Mutating a nanobody against a luciferase-like domain-containing protein

Target, a luciferase-like domain-containing protein (possibly one domain of it): MPGPVQGTVPGGVQSADRPSVWLLGSSGFSARLAGMLGLPFSFAHHFSAANTVPALDLYRESFRPSAVLDKPYASIGVSAFAAEDEKEAHRQVLTGALAMIRLRTGRPGLVPTPEEAEGYEFNEIERDFINGWLANVEYGSPDQVREGLDGLIKRTGADEIKITANAHGRAARLRSYELIADAYDLPTAQTEA

Starting binder, a 124-residue nanobody: QVQLVESGGGLVQAGGSLKVSCAASGRTDVIRPMAWFRQAPGKEREFVSGIVRFGFTSYADSVKGRFTISRDNTKNTVSLQMDSLKPEDTAVYYCAASLSSSRPLSDEEGYDYWGQGTQVTVSS

Predicted structure:
Amino acid sequence: MPGPVQGTVPGGVQSADRPSVWLLGSSGFSARLAGMLGLPFSFAHHFSAANTVPALDLYRESFRPSAVLDKPYASIGVSAFAAEDEKEAHRQVLTGALAMIRLRTGRPGLVPTPEEAEGYEFNEIERDFINGWLANVEYGSPDQVREGLDGLIKRTGADEIKITANAHGRAARLRSYELIADAYDLPTAQTEA
Amino acid sequence: QVQLVESGGGLVQAGGSLKVSCAASGRTDVIRPMAWFRQAPGKEREFVSGIVRFGFTSYADSVKGRFTISRDNTKNTVSLQMDSLKPEDTAVYYCAASLSSSRPLSDEEGYDYWGQGTQVTVSS
Repeated sequence: MPGPVQGTVPGGVQSADRPSVWLLGSSGFSARLAGMLGLPFSFAHHFSAANTVPALDLYRESFRPSAVLDKPYASIGVSAFAAEDEKEAHRQVLTGALAMIRLRTGRPGLVPTPEEAEGYEFNEIERDFINGWLANVEYGSPDQVREGLDGLIKRTGADEIKITANAHGRAARLRSYELIADAYDLPTAQTEA
Repeated sequence: QVQLVESGGGLVQAGGSLKVSCAASGRTDVIRPMAWFRQAPGKEREFVSGIVRFGFTSYADSVKGRFTISRDNTKNTVSLQMDSLKPEDTAVYYCAASLSSSRPLSDEEGYDYWGQGTQVTVSS
């Protein structure tokens, strides 16, 4: 049985006879509702990391077996980014934060390079935003990401983790998925034949 | 395993300064954020300041502007420079470290390793 962390190709196809119904949430209300309805619950860790453990605990405490599910089943959505070393991972993740700052301040369409993000002079408000942005990403070297995800699984009891990339460039995102997959000894598609 | 050892606590007069330090040993290459928490007698432990490896920091409102956190990744130490100390800063100061970057610096539950604490006493 594969562990809770699984690598997938973005846009994968499910072969179920009918769609699975999940409640998605980032709040205690959605967790309680999913539990009371006996549904699988997916928590958006990458939007509300501090609330993951309380929400999953509430989901399990509220759980009532249903026609769909006889025991709790929870997944978390995690933004993760691996690079060859932690400094590079940080640099790439910071690029996304700067892009979001530019979007919020009325400069959409200007996509920063990692070099621009690294050299950017953040004011105090921007630093608070960056801290929040970084707090929602598991980033680092492949070993660091693995340790962080393993710890997250242990603390949350999640049955499944769904990983999304948090980086600007397509090549950096693909390399990140490869590094994470390698860290977990998961099969990887050959992306460069 | 990671071990954290605080040092530098002591008695200081109100308005004075003190620096506490925390040395990490063991598997320090997987330590992500590090933070200082404090606990006054009869009170809940509270966040003071946190820092990631690349210099981004966070501070509790009550200490912002007076305390400065710094981190030496070569020596695996984190330090808290405490200036303009007040009697209400009296507490045991705890160093904490997390293996995870996807948690807010102030989230006490996100820290995997804790030191034994160092006493800071600010007399009036």

Residues are numbered sequentially along each chain, not by an antibody convention. Nothing here has been measured: all structures and effects on binding are computed.

The site spans several target helices and a short strand, E138 to G140. The binder's CDR1 lies against target Q144 and E147 and reaches E86. CDR2 meets E86, H90 and a hydrophobic patch around L94 and L134. CDR3 hydrogen-bonds along target A135 to Y139 and approaches R155. Each trial mutates the best design so far, called the reference, which is initially the starting binder.

Trial 1. What the R53Y variant does to predicted binding, relative to the reference, is reduce it sharply. In CDR2, binder R53 packs against target E86 and forms a salt bridge with it. With tyrosine, no reliable complex emerges. The ring offers bulk but no positive charge, so the lost ion pair is a likely cause. The reference stands.

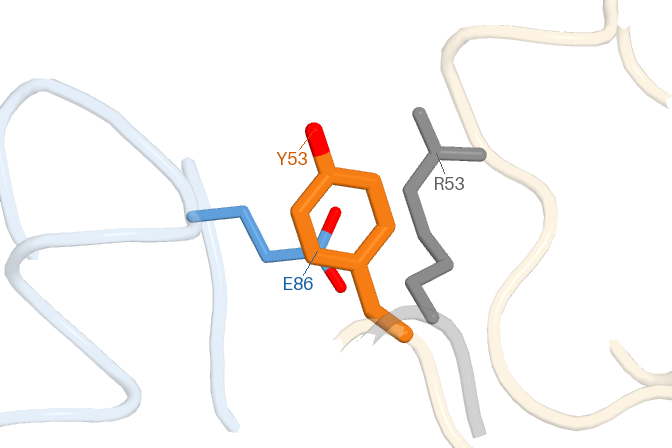
R53Y beside target E86, with the old side chain gray, the new one orange and target residues blue. In every panel, a dashed line is a polar contact in that particular model; the text goes by what most predictions agree on, which may be fewer bonds.

Trial 2. Computed affinity following F56I turns out essentially unchanged. Binder F56, in CDR2, rests on target H90, L94, F122, I130 and L134. The smaller isoleucine only grazes H90, I130, N131 and L134. It still suits a hydrophobic patch, but the contacts do not explain why looser packing costs so little. F56 is kept.

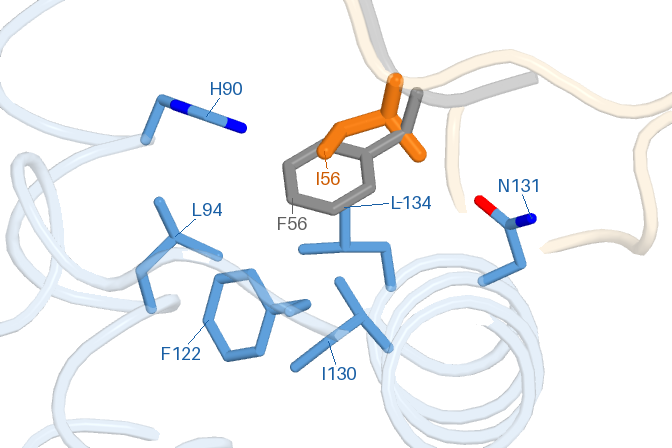
F56I with target H90, L94, F122, I130, N131 and L134.

Trial 3. The V30Y/R53N form of the binder is predicted to grip the target far less tightly. In the reference, CDR1 residue V30 touches target E147 while R53 pairs with target E86; the double mutant cannot be placed with confidence. Neutral asparagine gives up the same salt bridge as in trial 1, which could suffice, but the two effects cannot be separated. Neither mutation is kept.

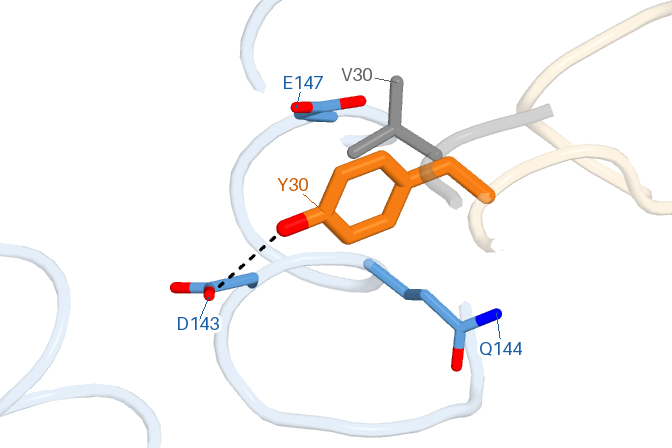
V30Y with target D143, Q144 and E147.

Trial 4. The F54K variant greatly reduces predicted binding. The ring of binder F54, in CDR2, lies against target E86, K87 and H90, and the lysine variant has no dependable binding geometry. Although E86 might attract a lysine, this spot seems to favor a broad, uncharged surface over a flexible, charged chain. F54 stays.

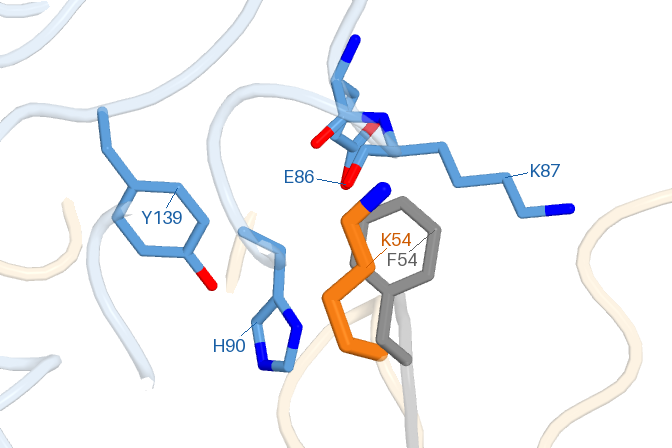
F54K with target E86, K87, H90 and Y139.

Trial 5. Predicted affinity following R103G turns out higher. Binder R103, in CDR3, makes a backbone-to-backbone hydrogen bond with target A135, but holds its positive charge near target R155. Glycine preserves the bond and removes the like-charge pairing, so relief of repulsion is a plausible explanation. Elsewhere, binder R27 switches its salt bridge from target E147 to D143, binder D29 comes near that same acid, binder F56 trades target H90 for N131, and the backbone of binder S102 loses a bond to target H45. The R103G design becomes the reference.

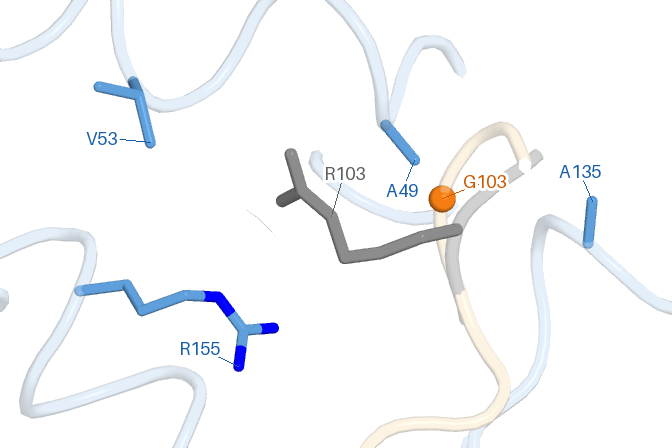
R103G with target A49, V53, A135 and R155.

Trial 6. The S102L form is expected to grip the target about as tightly as the reference. The CDR3 serine hydrogen-bonds to target H45 and E138. Leucine gives up those bonds and instead packs against target F47, N136, V137 and E138. Binder R32 and K64 gain salt bridges to target E138 and E124, respectively, while binder R27 loses its bridge to D143. These gains and losses may roughly cancel. S102 is retained.

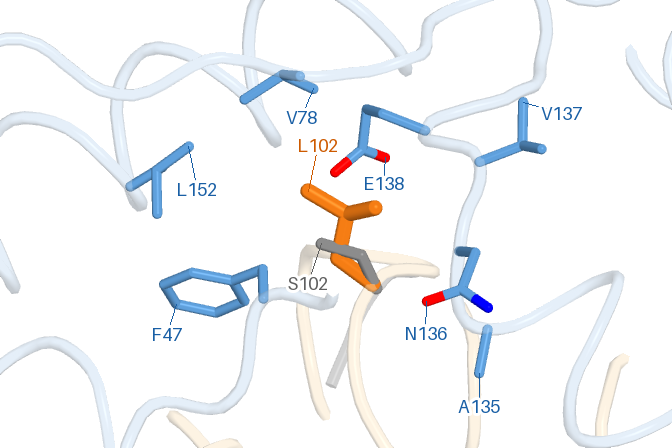
S102L with target F47, V78, A135, N136, V137, E138 and L152.

Trial 7. What the D29T/S100R variant does to modelled binding is weaken it severely. Binder D29, in CDR1, bonds through its backbone to target Q144 and sits near the like-charged D143. Binder S100, in CDR3, hydrogen-bonds to target E138 and R155. The variant yields no trustworthy pose. Threonine removes one possible repulsion while arginine may introduce another, but this trial alone cannot assign the loss. Both mutations are dropped.

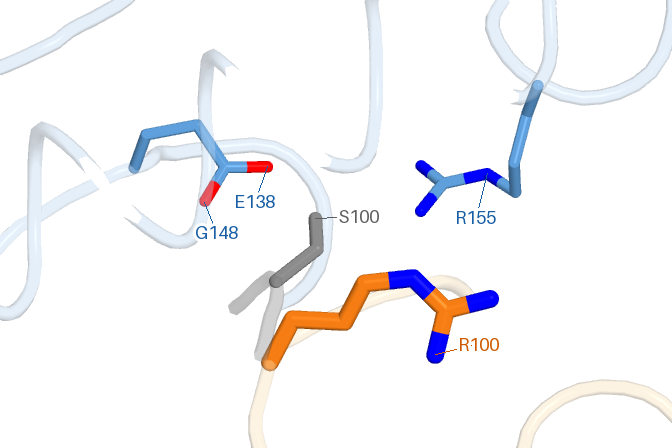
S100R with target E138, G148 and R155.

Trial 8. Predicted affinity following F54K, now on the R103G background, turns out much lower. This time a complex is obtained, and the lysine touches target E86 and H90 just as the phenylalanine does. The contacts therefore do not explain the loss, although a thin chain may cover those residues less well than a flat ring. The reference is unchanged.

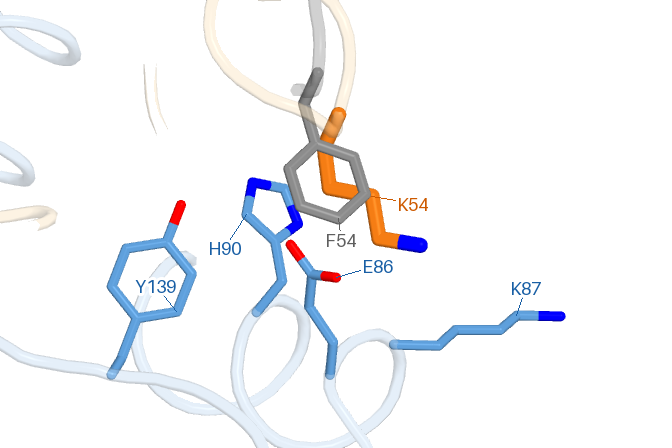
F54K with target E86, K87, H90 and Y139.

Trial 9. The R32Y/S100Y form is modelled as gripping the target far more weakly. Binder R32, in CDR1, forms a salt bridge with target E86, hydrogen-bonds to the backbone of Y139 and packs against Q144. One tyrosine removes that charge, and the other puts a large ring where serine links target E138 and R155. No convincing arrangement is found, and either mutation could be responsible. Neither is carried forward.

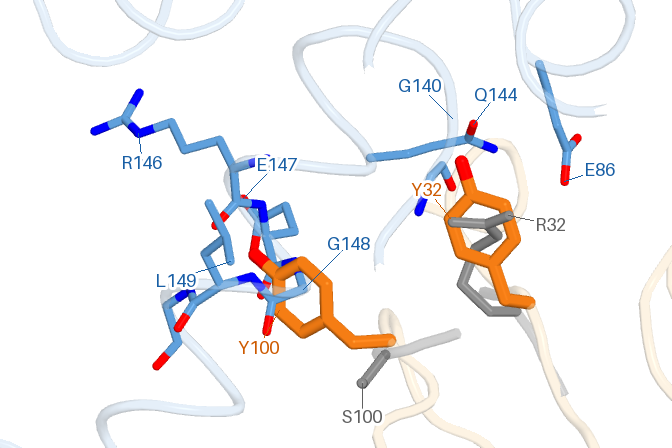
S100Y and R32Y, laid onto the earlier design's pose, with target residues including E86, Y139, Q144 and G148.

Trial 10. The S100R variant, on its own, sharply reduces predicted binding. The serine's bonds to target E138 and R155 give way to an uncertain pose. A small hydroxyl can both donate and accept hydrogen bonds between opposite charges, whereas arginine probably crowds the space and repels R155. This mutation is enough to account for trial 7, leaving the effect of D29T unknown. S100 stays.

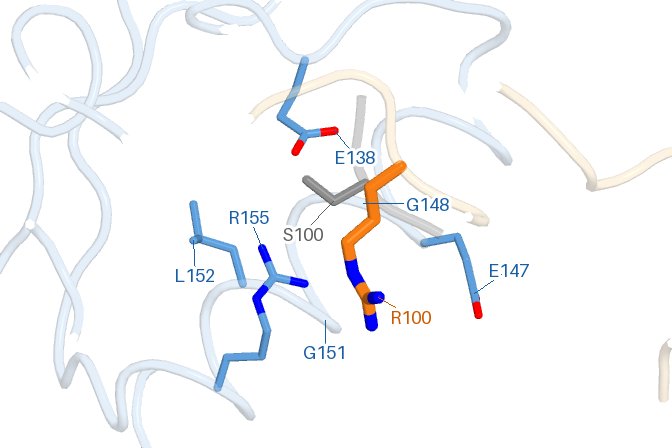
S100R with target E138, E147, G148, G151, L152 and R155.

Trial 11. Computed affinity following S102Y turns out lower. Tyrosine packs against target H45, V78, N136, V137 and E138 and hydrogen-bonds to the backbones of S79 and N136, but the serine's bonds to H45 and E138 disappear. As with leucine, binder R32 and K64 gain salt bridges and R27 loses one. Since leucine is tolerated, the lost bonds alone seem an insufficient explanation; the larger, rigid ring may fit with some strain. The mutation is set aside.

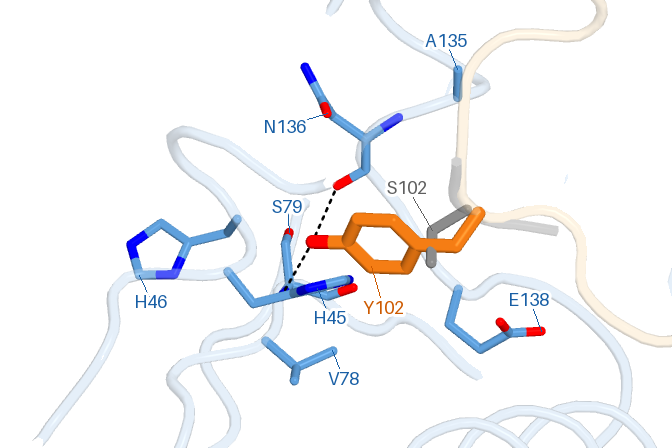
S102Y with target H45, H46, V78, S79, A135, N136 and E138.

Trial 12. The R27G form is predicted to hold the target much less tightly. Binder R27, in CDR1, pairs with target D143 in the reference, and with glycine the binder has no well-defined placement. Losing a positive charge opposite this acidic helix is a likely cause, and glycine may also loosen the loop. R27 is kept.

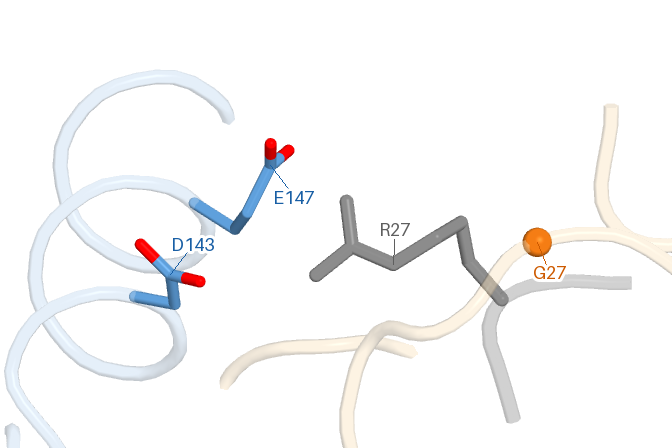
R27G, laid onto the earlier design's pose, with target D143 and E147.

Trial 13. What the R53D variant does to expected binding is reduce it greatly. Aspartate replaces the salt-bridge partner of target E86 with a like charge, and no credible complex results. Tyrosine, asparagine (in a double mutant) and aspartate all accompany large predicted losses, which suggests that this position needs the charge and reach of arginine. The reference stands.

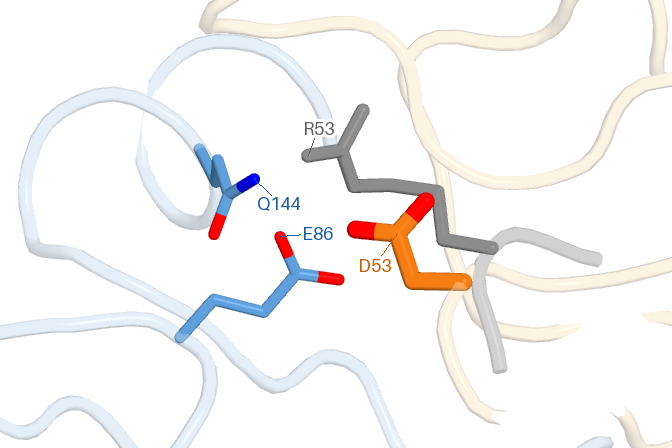
R53D with target E86 and Q144.

Trial 14. Predicted affinity following V30A/S100A turns out far lower. Alanine at binder position 30 offers less surface to target E147, and at position 100 it lacks the hydroxyl that bonds to target E138 and R155. The binding mode becomes uncertain. The result fits a need for that hydroxyl, but reduced packing at position 30 could also explain it. Both mutations are discarded.

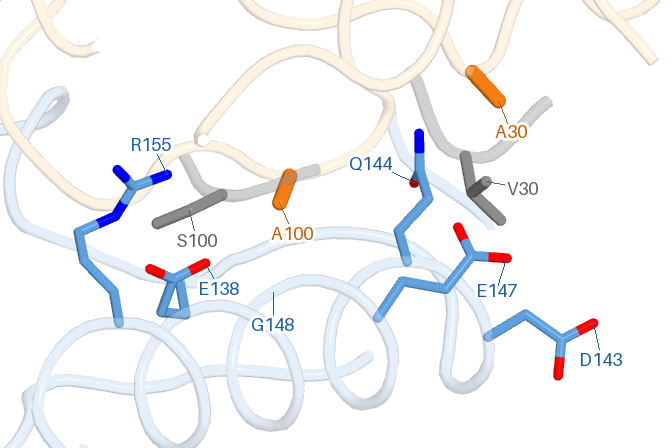
S100A and V30A with target E138, D143, Q144, E147, G148 and R155.

Trial 15. The V30F form is predicted to grip the target more tightly. Where valine touches only target E147, phenylalanine spreads across D143, Q144 and E147. These residues are polar, but their carbon segments can support a ring, and the wider packing probably helps. Binder R27 also returns from target D143 to E147, binder D29 is no longer close to D143, and binder F56 loses contact with target N131. V30F joins R103G in the reference.

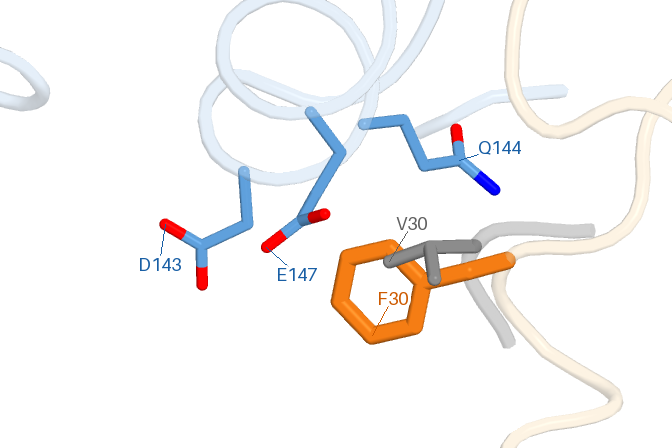
V30F with target D143, Q144 and E147.

Trial 16. The P33H/V52K variant improves predicted binding. Neither P33 in CDR1 nor V52 in CDR2 has a persistent target contact, and H33 has none either. Binder K52, however, is long enough to pack against target N131 and L134 and hydrogen-bond to the N131 backbone. Binder S100 also gains a bond to the backbone of target G148. The lysine is the visible addition, but histidine could act through loop shape, so the gain belongs to the pair. Both are kept.

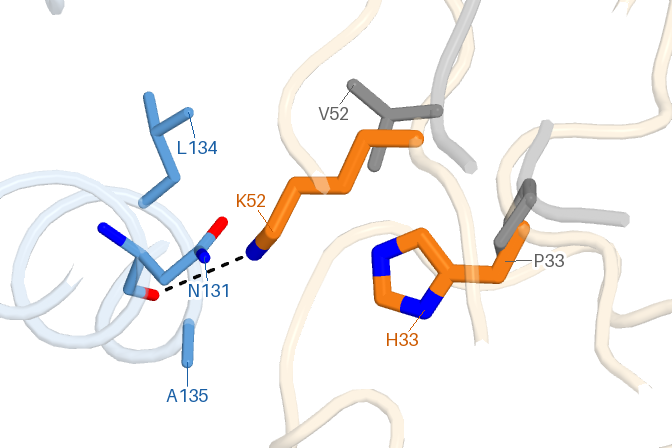
V52K and P33H with target N131, L134 and A135.

The best design carries V30F, P33H, V52K and R103G. Its modelled interface is confident, and it is predicted to bind far better than the starting nanobody.

Final binder: QVQLVESGGGLVQAGGSLKVSCAASGRTDFIRHMAWFRQAPGKEREFVSGIKRFGFTSYADSVKGRFTISRDNTKNTVSLQMDSLKPEDTAVYYCAASLSSSGPLSDEEGYDYWGQGTQVTVSS

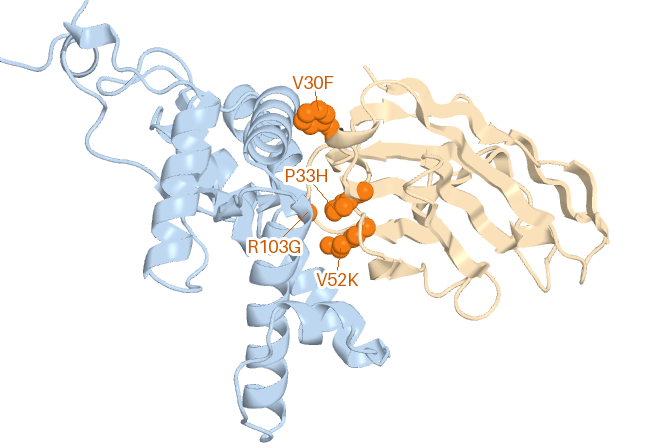
The whole final complex, with the target pale blue, the binder pale orange and side chains that differ from the start as orange spheres.

Against this target, the predictions favor positive charge opposite the acidic helices: binder R27 facing target D143 or E147, and binder R53 facing target E86. Binder R32 also pairs with E86, though it is never mutated alone. They favor phenylalanine at binder positions 30 and 54, lying across helix surfaces, while the hydrophobic patch at position 56 accepts phenylalanine or isoleucine. K52, reaching the backbone of target N131, is favored in combination with H33.

In CDR3, the predictions favor small residues: serine at position 100 between target E138 and R155, and glycine at 103, which keeps the backbone bond to target A135. Binder S101 and D112, both untested, bond to the target strand and R155, respectively. Position 102 accepts serine or leucine. The changes to avoid are removing the charge at 27 or 53, placing lysine at 54 or tyrosine at 102, and bringing arginine close to target R155 from position 100 or 103.